# Designing a minibinder against a Novosphingobium phage tail tube protein

The target is a phage tail tube protein from Novosphingobium, possibly a single domain of it: MTAVAQYGKDTRTLIKSGSTFIPIAGEQKASRKGSSDSIDTTSKDDGNYKTNGFGQKSITISVNGITKLPDPGYSRLYEVQKQAVPVEEFQLVNELTGEVFFQAKMSVGNFSDDYDQRNGASWSIDLALAAAPTIDKVPDPSYAGSGG

The starting binder is: SNLTPEEREEAERSAATLIAYAEIALAQNYSERDRRLIRFSLKFAIAGLPDSPNNRRMKELYDRLQ

Structure prediction before any mutation:
Amino acid sequence: MTAVAQYGKDTRTLIKSGSTFIPIAGEQKASRKGSSDSIDTTSKDDGNYKTNGFGQKSITISVNGITKLPDPGYSRLYEVQKQAVPVEEFQLVNELTGEVFFQAKMSVGNFSDDYDQRNGASWSIDLALAAAPTIDKVPDPSYAGSGG
Amino acid sequence: SNLTPEEREEAERSAATLIAYAEIALAQNYSERDRRLIRFSLKFAIAGLPDSPNNRRMKELYDRLQ
């Protein structure tokens, strides 16, 4: 084995539409960032030093792309972001192997679109966890799913 | 099957939507990258609904999107 899949350039985002997950044709980049709340664990026995632990985790995913129309994936994303409770299930997939390595209900926020004659139309969103992930694993570069 | 009738109906509608997506991808000459991802979605749907009326069409589109 001579290659390892990279999260950035090899990662695509799928959005649930009905009972299946579909891509967004114009997506260019998806970036996942995890953060943890800091919890003060300082005790009187530590003297003058503060100690901290980490509590609950949060995950955000930033996604951007160009607008290609017609695109049912973009249409589904646009529909979700308009909802009062803009929550839908998303997957991160390795586009080379087809492995789904992350899946969670995510809140869609900070929807932005831009219409620029030089670059065409573009869009961006932020996704934040709406529930604990149902899939969260290290991608396997040797993944050999159903022909994936 | 493990699906309720309502779940089955939603899955069949989703398969039809995915078929339409694949047809758009062919008609609009989507990139290899985007076509590959649609092929992954088709493969999952084929496996999830093996006795679906849409199964033959999904398999045909899967092959054409290569």

All structures here are modeled, and every verdict on binding is a prediction drawn from those models rather than a measurement.

1. In what direction, if any, would the binder substitution K43R move predicted binding? No direction; it stays about where it is. In helix 2, K43 hydrogen-bonds to the backbone of target S146 and rests against target G147, whereas arginine keeps no lasting contact. These contacts with the target's C-terminal tail seem to be worth little. The starting design remains the incumbent, the best design so far.

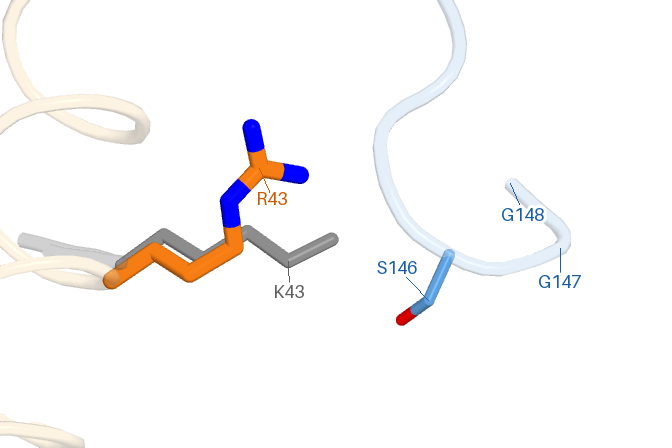
K43R with target S146, G147 and G148; in the close-ups, the old side chain is gray, the new one orange and the target's residues blue. Only one of the repeated predictions is pictured each time, with dashes for its possible hydrogen bonds; some don't hold up in repeat predictions, and the text doesn't count them.

2. What would you expect Y21N to do to the strength of binding, if anything? Weaken it, the prediction says. Y21, in helix 1, lies against target I22, P23, P72 and G73, and hydrogen-bonds to target D71 and the backbones of P23 and A25. With asparagine, the binder cannot be placed reliably. A short amide probably cannot replace a ring that both covers prolines and holds out a hydroxyl, and Y21 stays.

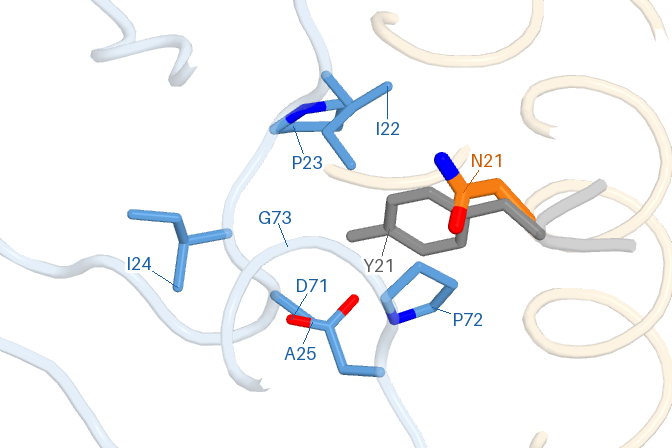
Y21N with target I22 through A25 and D71 through G73.

3. Which direction does predicted binding move with L37K? Downward. L37, in helix 2, sits against target R12, P23 and E95, and the lysine variant has no dependable docked structure. Although lysine could in principle pair with E95, its long, charged side chain may fit poorly beside P23 and the positive R12. The incumbent stands.

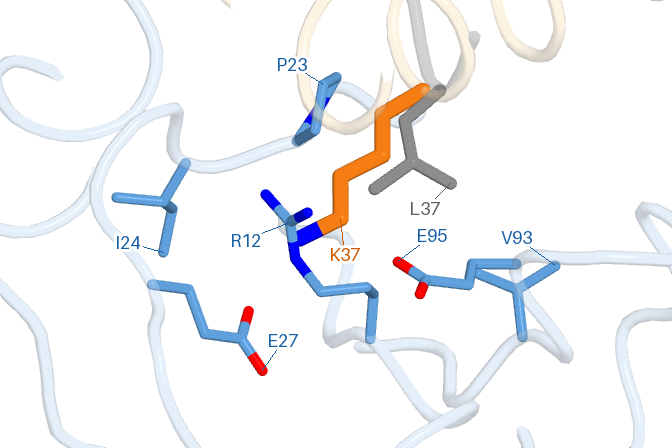
L37K, laid onto the earlier design's pose, with target R12, P23, I24, E27, V93 and E95.

4. In what direction, if any, would R36Y shift modeled binding? Downward. R36, in helix 2, only grazes target E95 and L96, yet tyrosine leaves the binder's position uncertain. Such faint contacts do not explain the drop, though a rigid ring may be awkward at this edge. The substitution is discarded.

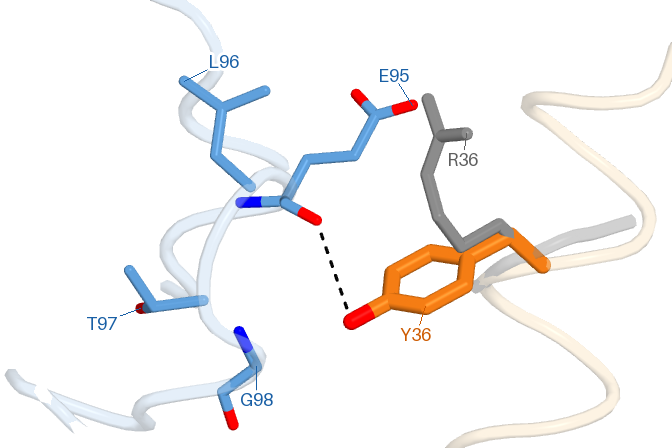
R36Y with target E95, L96, T97 and G98.

5. What would you expect Y30I to do to binding? It is predicted to weaken it. From the loop between the binder's helices, Y30 leans on target A25 and hydrogen-bonds to the backbone of target P70. The isoleucine variant yields no trustworthy complex. Isoleucine is hydrophobic but shorter, and its side chain cannot make that hydrogen bond, which may account for the loss. Y30 is kept.

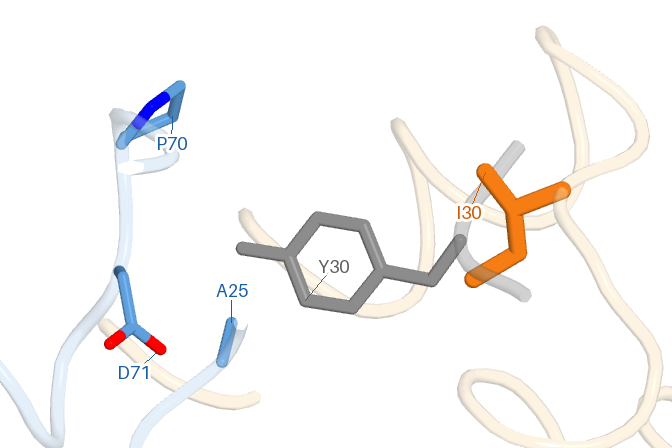
Y30I with target A25, P70 and D71.

6. Which direction does computed binding move with Y30R? Downward. Arginine has length and hydrogen-bond donors, but this variant also fails to settle convincingly on the target. Together with step 5, this suggests that the site prefers tyrosine's combination of a flat ring against target A25 and a polar tip reaching target P70. The incumbent is unchanged.

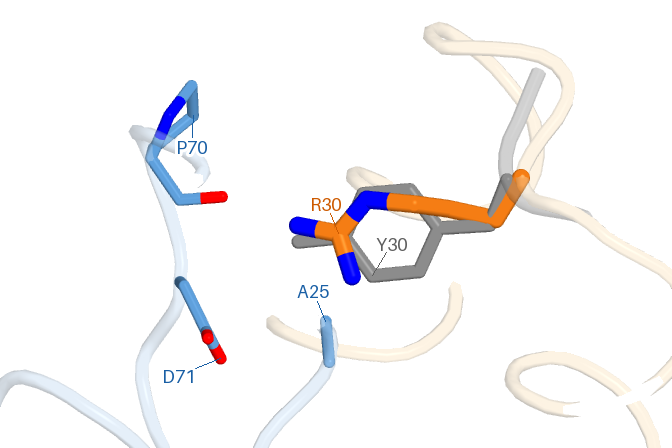
Y30R, laid onto the earlier design's pose, with target A25, P70 and D71.

7. In what direction, if any, would R36N move predicted binding? None to speak of. Asparagine gives up the light touch on target E95 and L96 and finds no other partner. Arginine therefore seems dispensable in this design, and the trouble in step 4 more likely comes from adding tyrosine. With nothing gained, R36 stays.

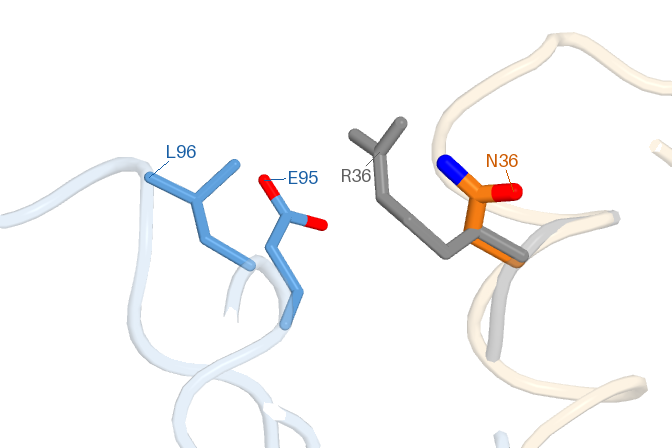
R36N with target E95 and L96.

8. What would you expect L37A to do to the strength of binding? Strengthen it greatly, according to the model. Alanine still meets target R12 and P23 but no longer reaches E95. Binder R33 gains hydrogen bonds involving the backbone of target T11 and with target R12, and binder R36 forms a salt bridge with target E95. Meanwhile binder E10 leaves target G18, binder F40 leaves target T97, and binder Y21 loses its bond to target A25. A small side chain plausibly lets helix 2 seat better, which neither leucine nor lysine would allow. The L37A design becomes the incumbent.

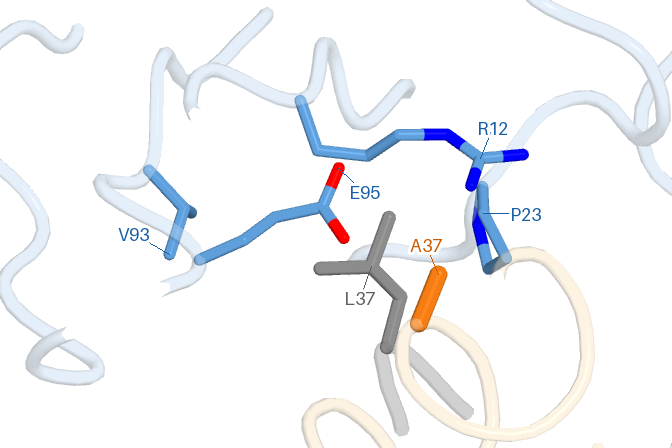
L37A with target R12, P23, V93 and E95.

9. Which direction does predicted binding move with R33E? Sharply downward. R33, in helix 2, hydrogen-bonds to the backbones of target K9, T11 and E27 and forms a salt bridge with target E95, despite lying near the like-charged target R12. Glutamate keeps only the bond from its own backbone to R12. New contacts from binder Y21 and Y30 to target D71 do not compensate. Glutamate's side chain cannot donate to backbone carbonyls and would repel E95, which probably outweighs any relief near R12. R33 is retained.

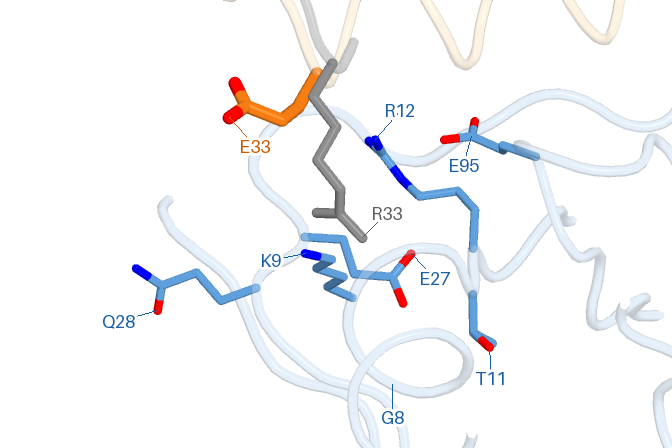
R33E with target G8, K9, T11, R12, E27, Q28 and E95.

10. In what direction, if any, would F44Q move modeled binding? Upward. F44, farther along helix 2, has no consistent partner on the target, while glutamine hydrogen-bonds to target Q91. Amides can both donate and accept hydrogen bonds, so the gain likely comes from trading an idle ring for a matching polar group. F44Q joins L37A in the incumbent.

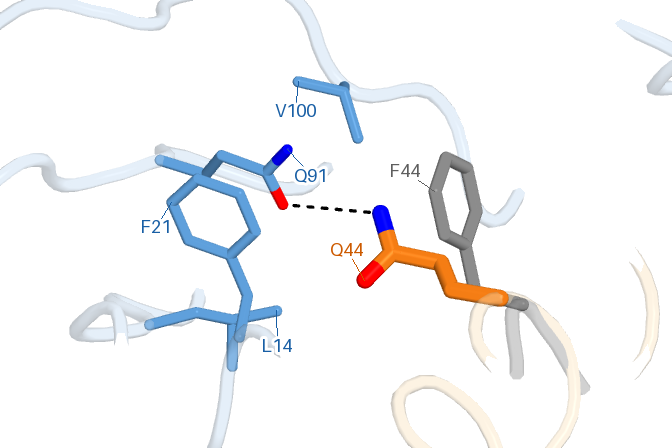
F44Q with target L14, F21, Q91 and V100.

11. What would you expect A37L to do to binding? Weaken it greatly, by prediction. Leucine adds target E95 to alanine's contacts with R12 and P23, and binder F40 picks up target E95 and T97. However, binder R33 loses its hydrogen bonds to target T11, R12 and E27. This mirrors step 8 and supports the idea that bulk at position 37 keeps R33 from its partners, at a cost that extra packing does not repay. A37 stays.

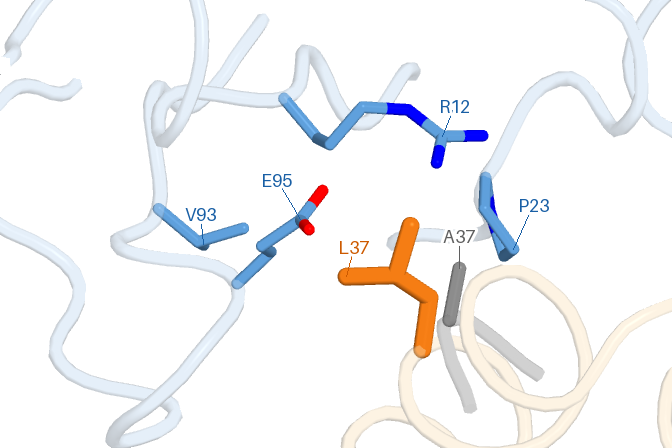
A37L with target R12, P23, V93 and E95.

12. Which direction does computed binding move with A47K? Nowhere; it stays roughly flat. A47, in helix 2, makes no regular contact, while lysine reaches far enough to hydrogen-bond to target S146. As in step 1, a bond to this probably flexible tail appears to count for little. The substitution is not carried forward.

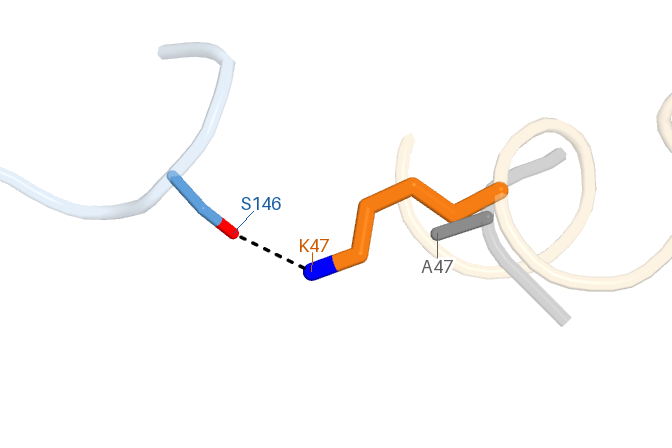
A47K with target S146.

13. In what direction, if any, would T17E move predicted binding? Upward. Binder T17, in helix 1, has no persistent contact, and glutamate merely brushes target S17, so the contacts do not explain the gain. Glutamate generally suits a helix better than the β-branched threonine does, which is one possible reason. The incumbent now carries L37A, F44Q and T17E.

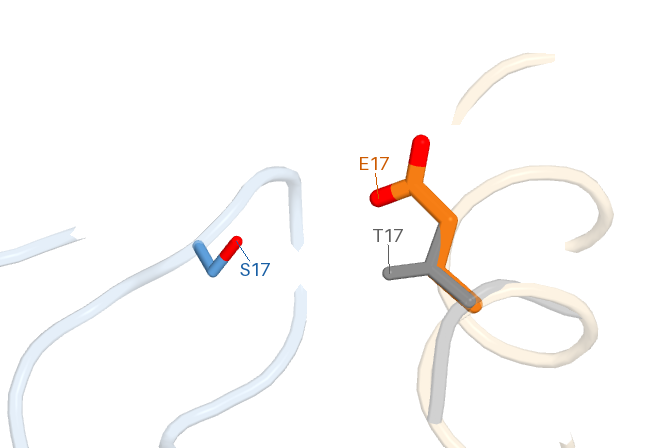
Binder T17E with target S17.

14. What would you expect K43N to do to the strength of binding? Next to nothing, the model suggests. In the incumbent, K43 only skims target G145 and S146, and asparagine loses even that. Since both arginine and asparagine are tolerated, position 43 appears to carry little of the interface. K43 is left in place.

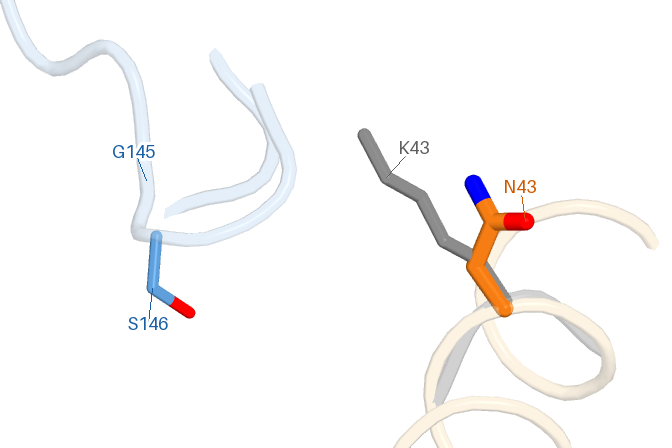
K43N with target G145 and S146.

15. Which direction does modeled binding move with S41H? Steeply downward. S41, in helix 2, hydrogen-bonds to the backbone of target F21, and with histidine no reliable binding arrangement emerges. Serine can make that bond where the two proteins lie close together, whereas an imidazole ring probably needs more room than there is. The incumbent keeps S41.

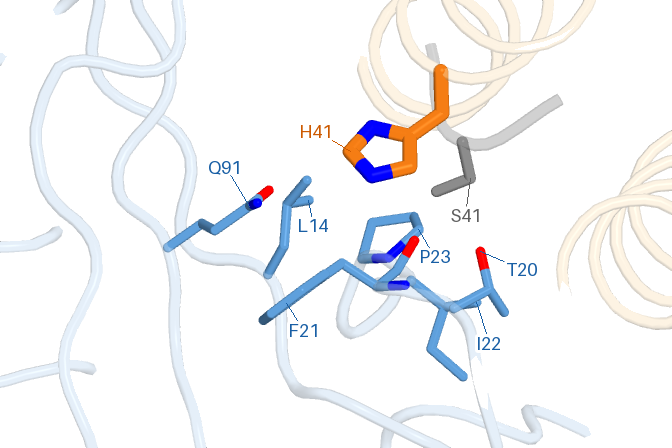
S41H with target L14, T20, F21, I22, P23 and Q91.

16. In what direction, if any, would D34N move predicted binding? No clear direction. D34, in helix 2, forms salt bridges with target R12 and K68, touches target A25 and hydrogen-bonds to the backbone of target G26. Asparagine still touches A25, but hydrogen-bonds to R12 and the A25 backbone instead. Binder Y21 also regains its bond to target A25, and binder I24 and R33 gain packing on target P70 and R12, respectively. These replacements may offset the lost salt bridges, so the charge seems optional. D34 stays.

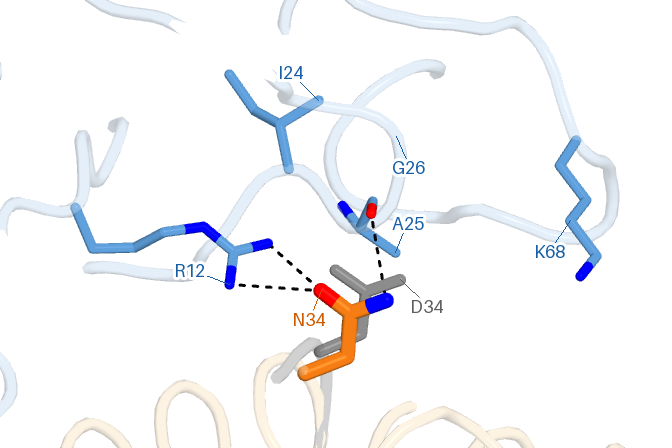
D34N with target R12, I24, A25, G26 and K68.

17. What would you expect F40W to do to binding? Very little, by prediction. F40, in helix 2, covers a nonpolar patch of target L14, V93, G98 and V100. Tryptophan lies instead against target T97 and G98 and hydrogen-bonds to the backbone of target E95. Binder R36 gains packing on that glutamate, while binder Q28 loses touch with target P70. The larger ring seems to exchange one set of contacts for another of similar value, and F40 is kept.

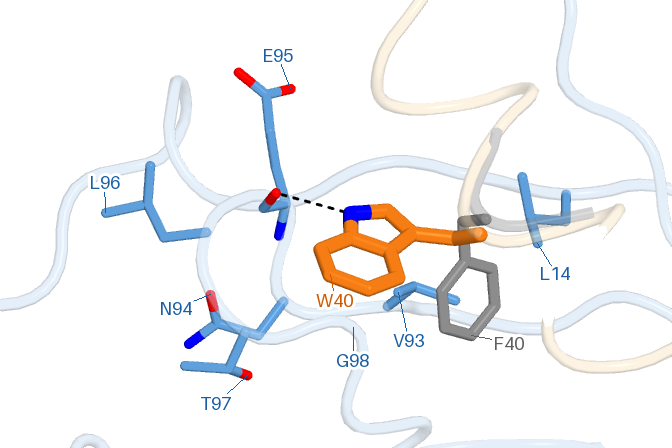
F40W with target L14 and V93 through G98.

18. Which direction does computed binding move with Q44L? Downward. Glutamine's hydrogen bond to target Q91 gives way to a glancing contact from leucine. Both phenylalanine and leucine fare worse than glutamine here, which points to the polar pairing as the source of its advantage. Q44 remains.

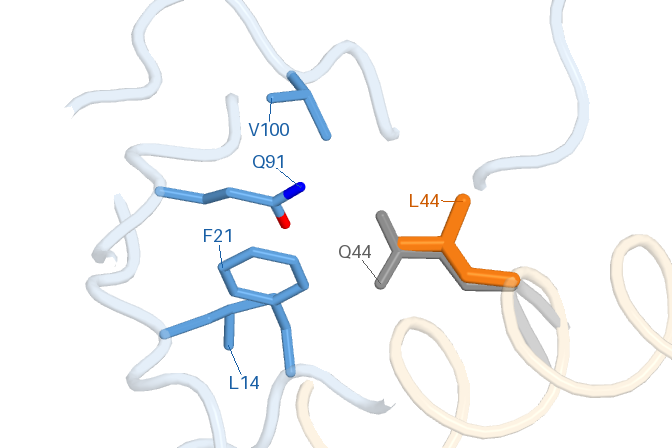
Q44L with target L14, F21, Q91 and V100.

The best design overall carries T17E, L37A and F44Q. It is predicted to bind far better than the starting design, and its interface is modeled with confidence. Its sequence is: SNLTPEEREEAERSAAELIAYAEIALAQNYSERDRRAIRFSLKQAIAGLPDSPNNRRMKELYDRLQ

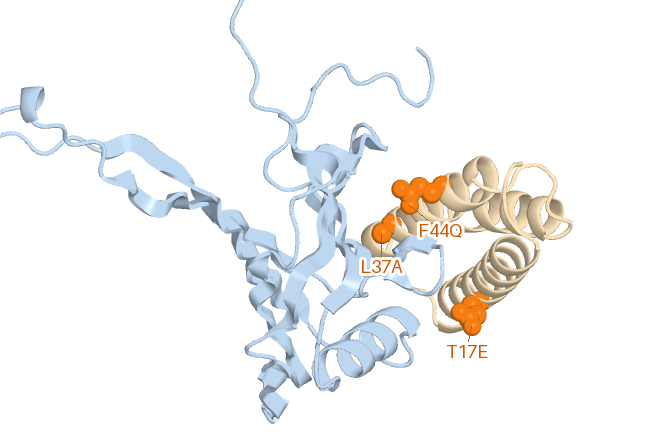
The whole final complex, with the target pale blue, the binder pale orange and the side chains that differ from the start as orange spheres.

What does this target want from a binder? The predictions favor tyrosines at binder positions 21 and 30, spread over the target loops around P23, A25 and P70 to P72, where they combine ring packing with hydrogen bonds. Along helix 2, they favor small side chains at the close approaches: alanine at 37 against target R12 and P23, and serine at 41 against the backbone of target F21. Arginine at 33 engages the target's backbone and E95, and glutamine at 44 pairs with target Q91. Glutamate at 17 is favored too, for reasons that remain unclear.

There is more freedom at binder position 34, where aspartate or asparagine can meet target R12, and at 40, where phenylalanine or tryptophan serves. Contacts from positions 43 and 47 to the target's tail bring little predicted benefit. The predictions argue against bulk at 37 or 41, a negative charge at 33, tyrosine at 36, a hydrophobic side chain at 44, and giving up either of the tyrosines at 21 and 30.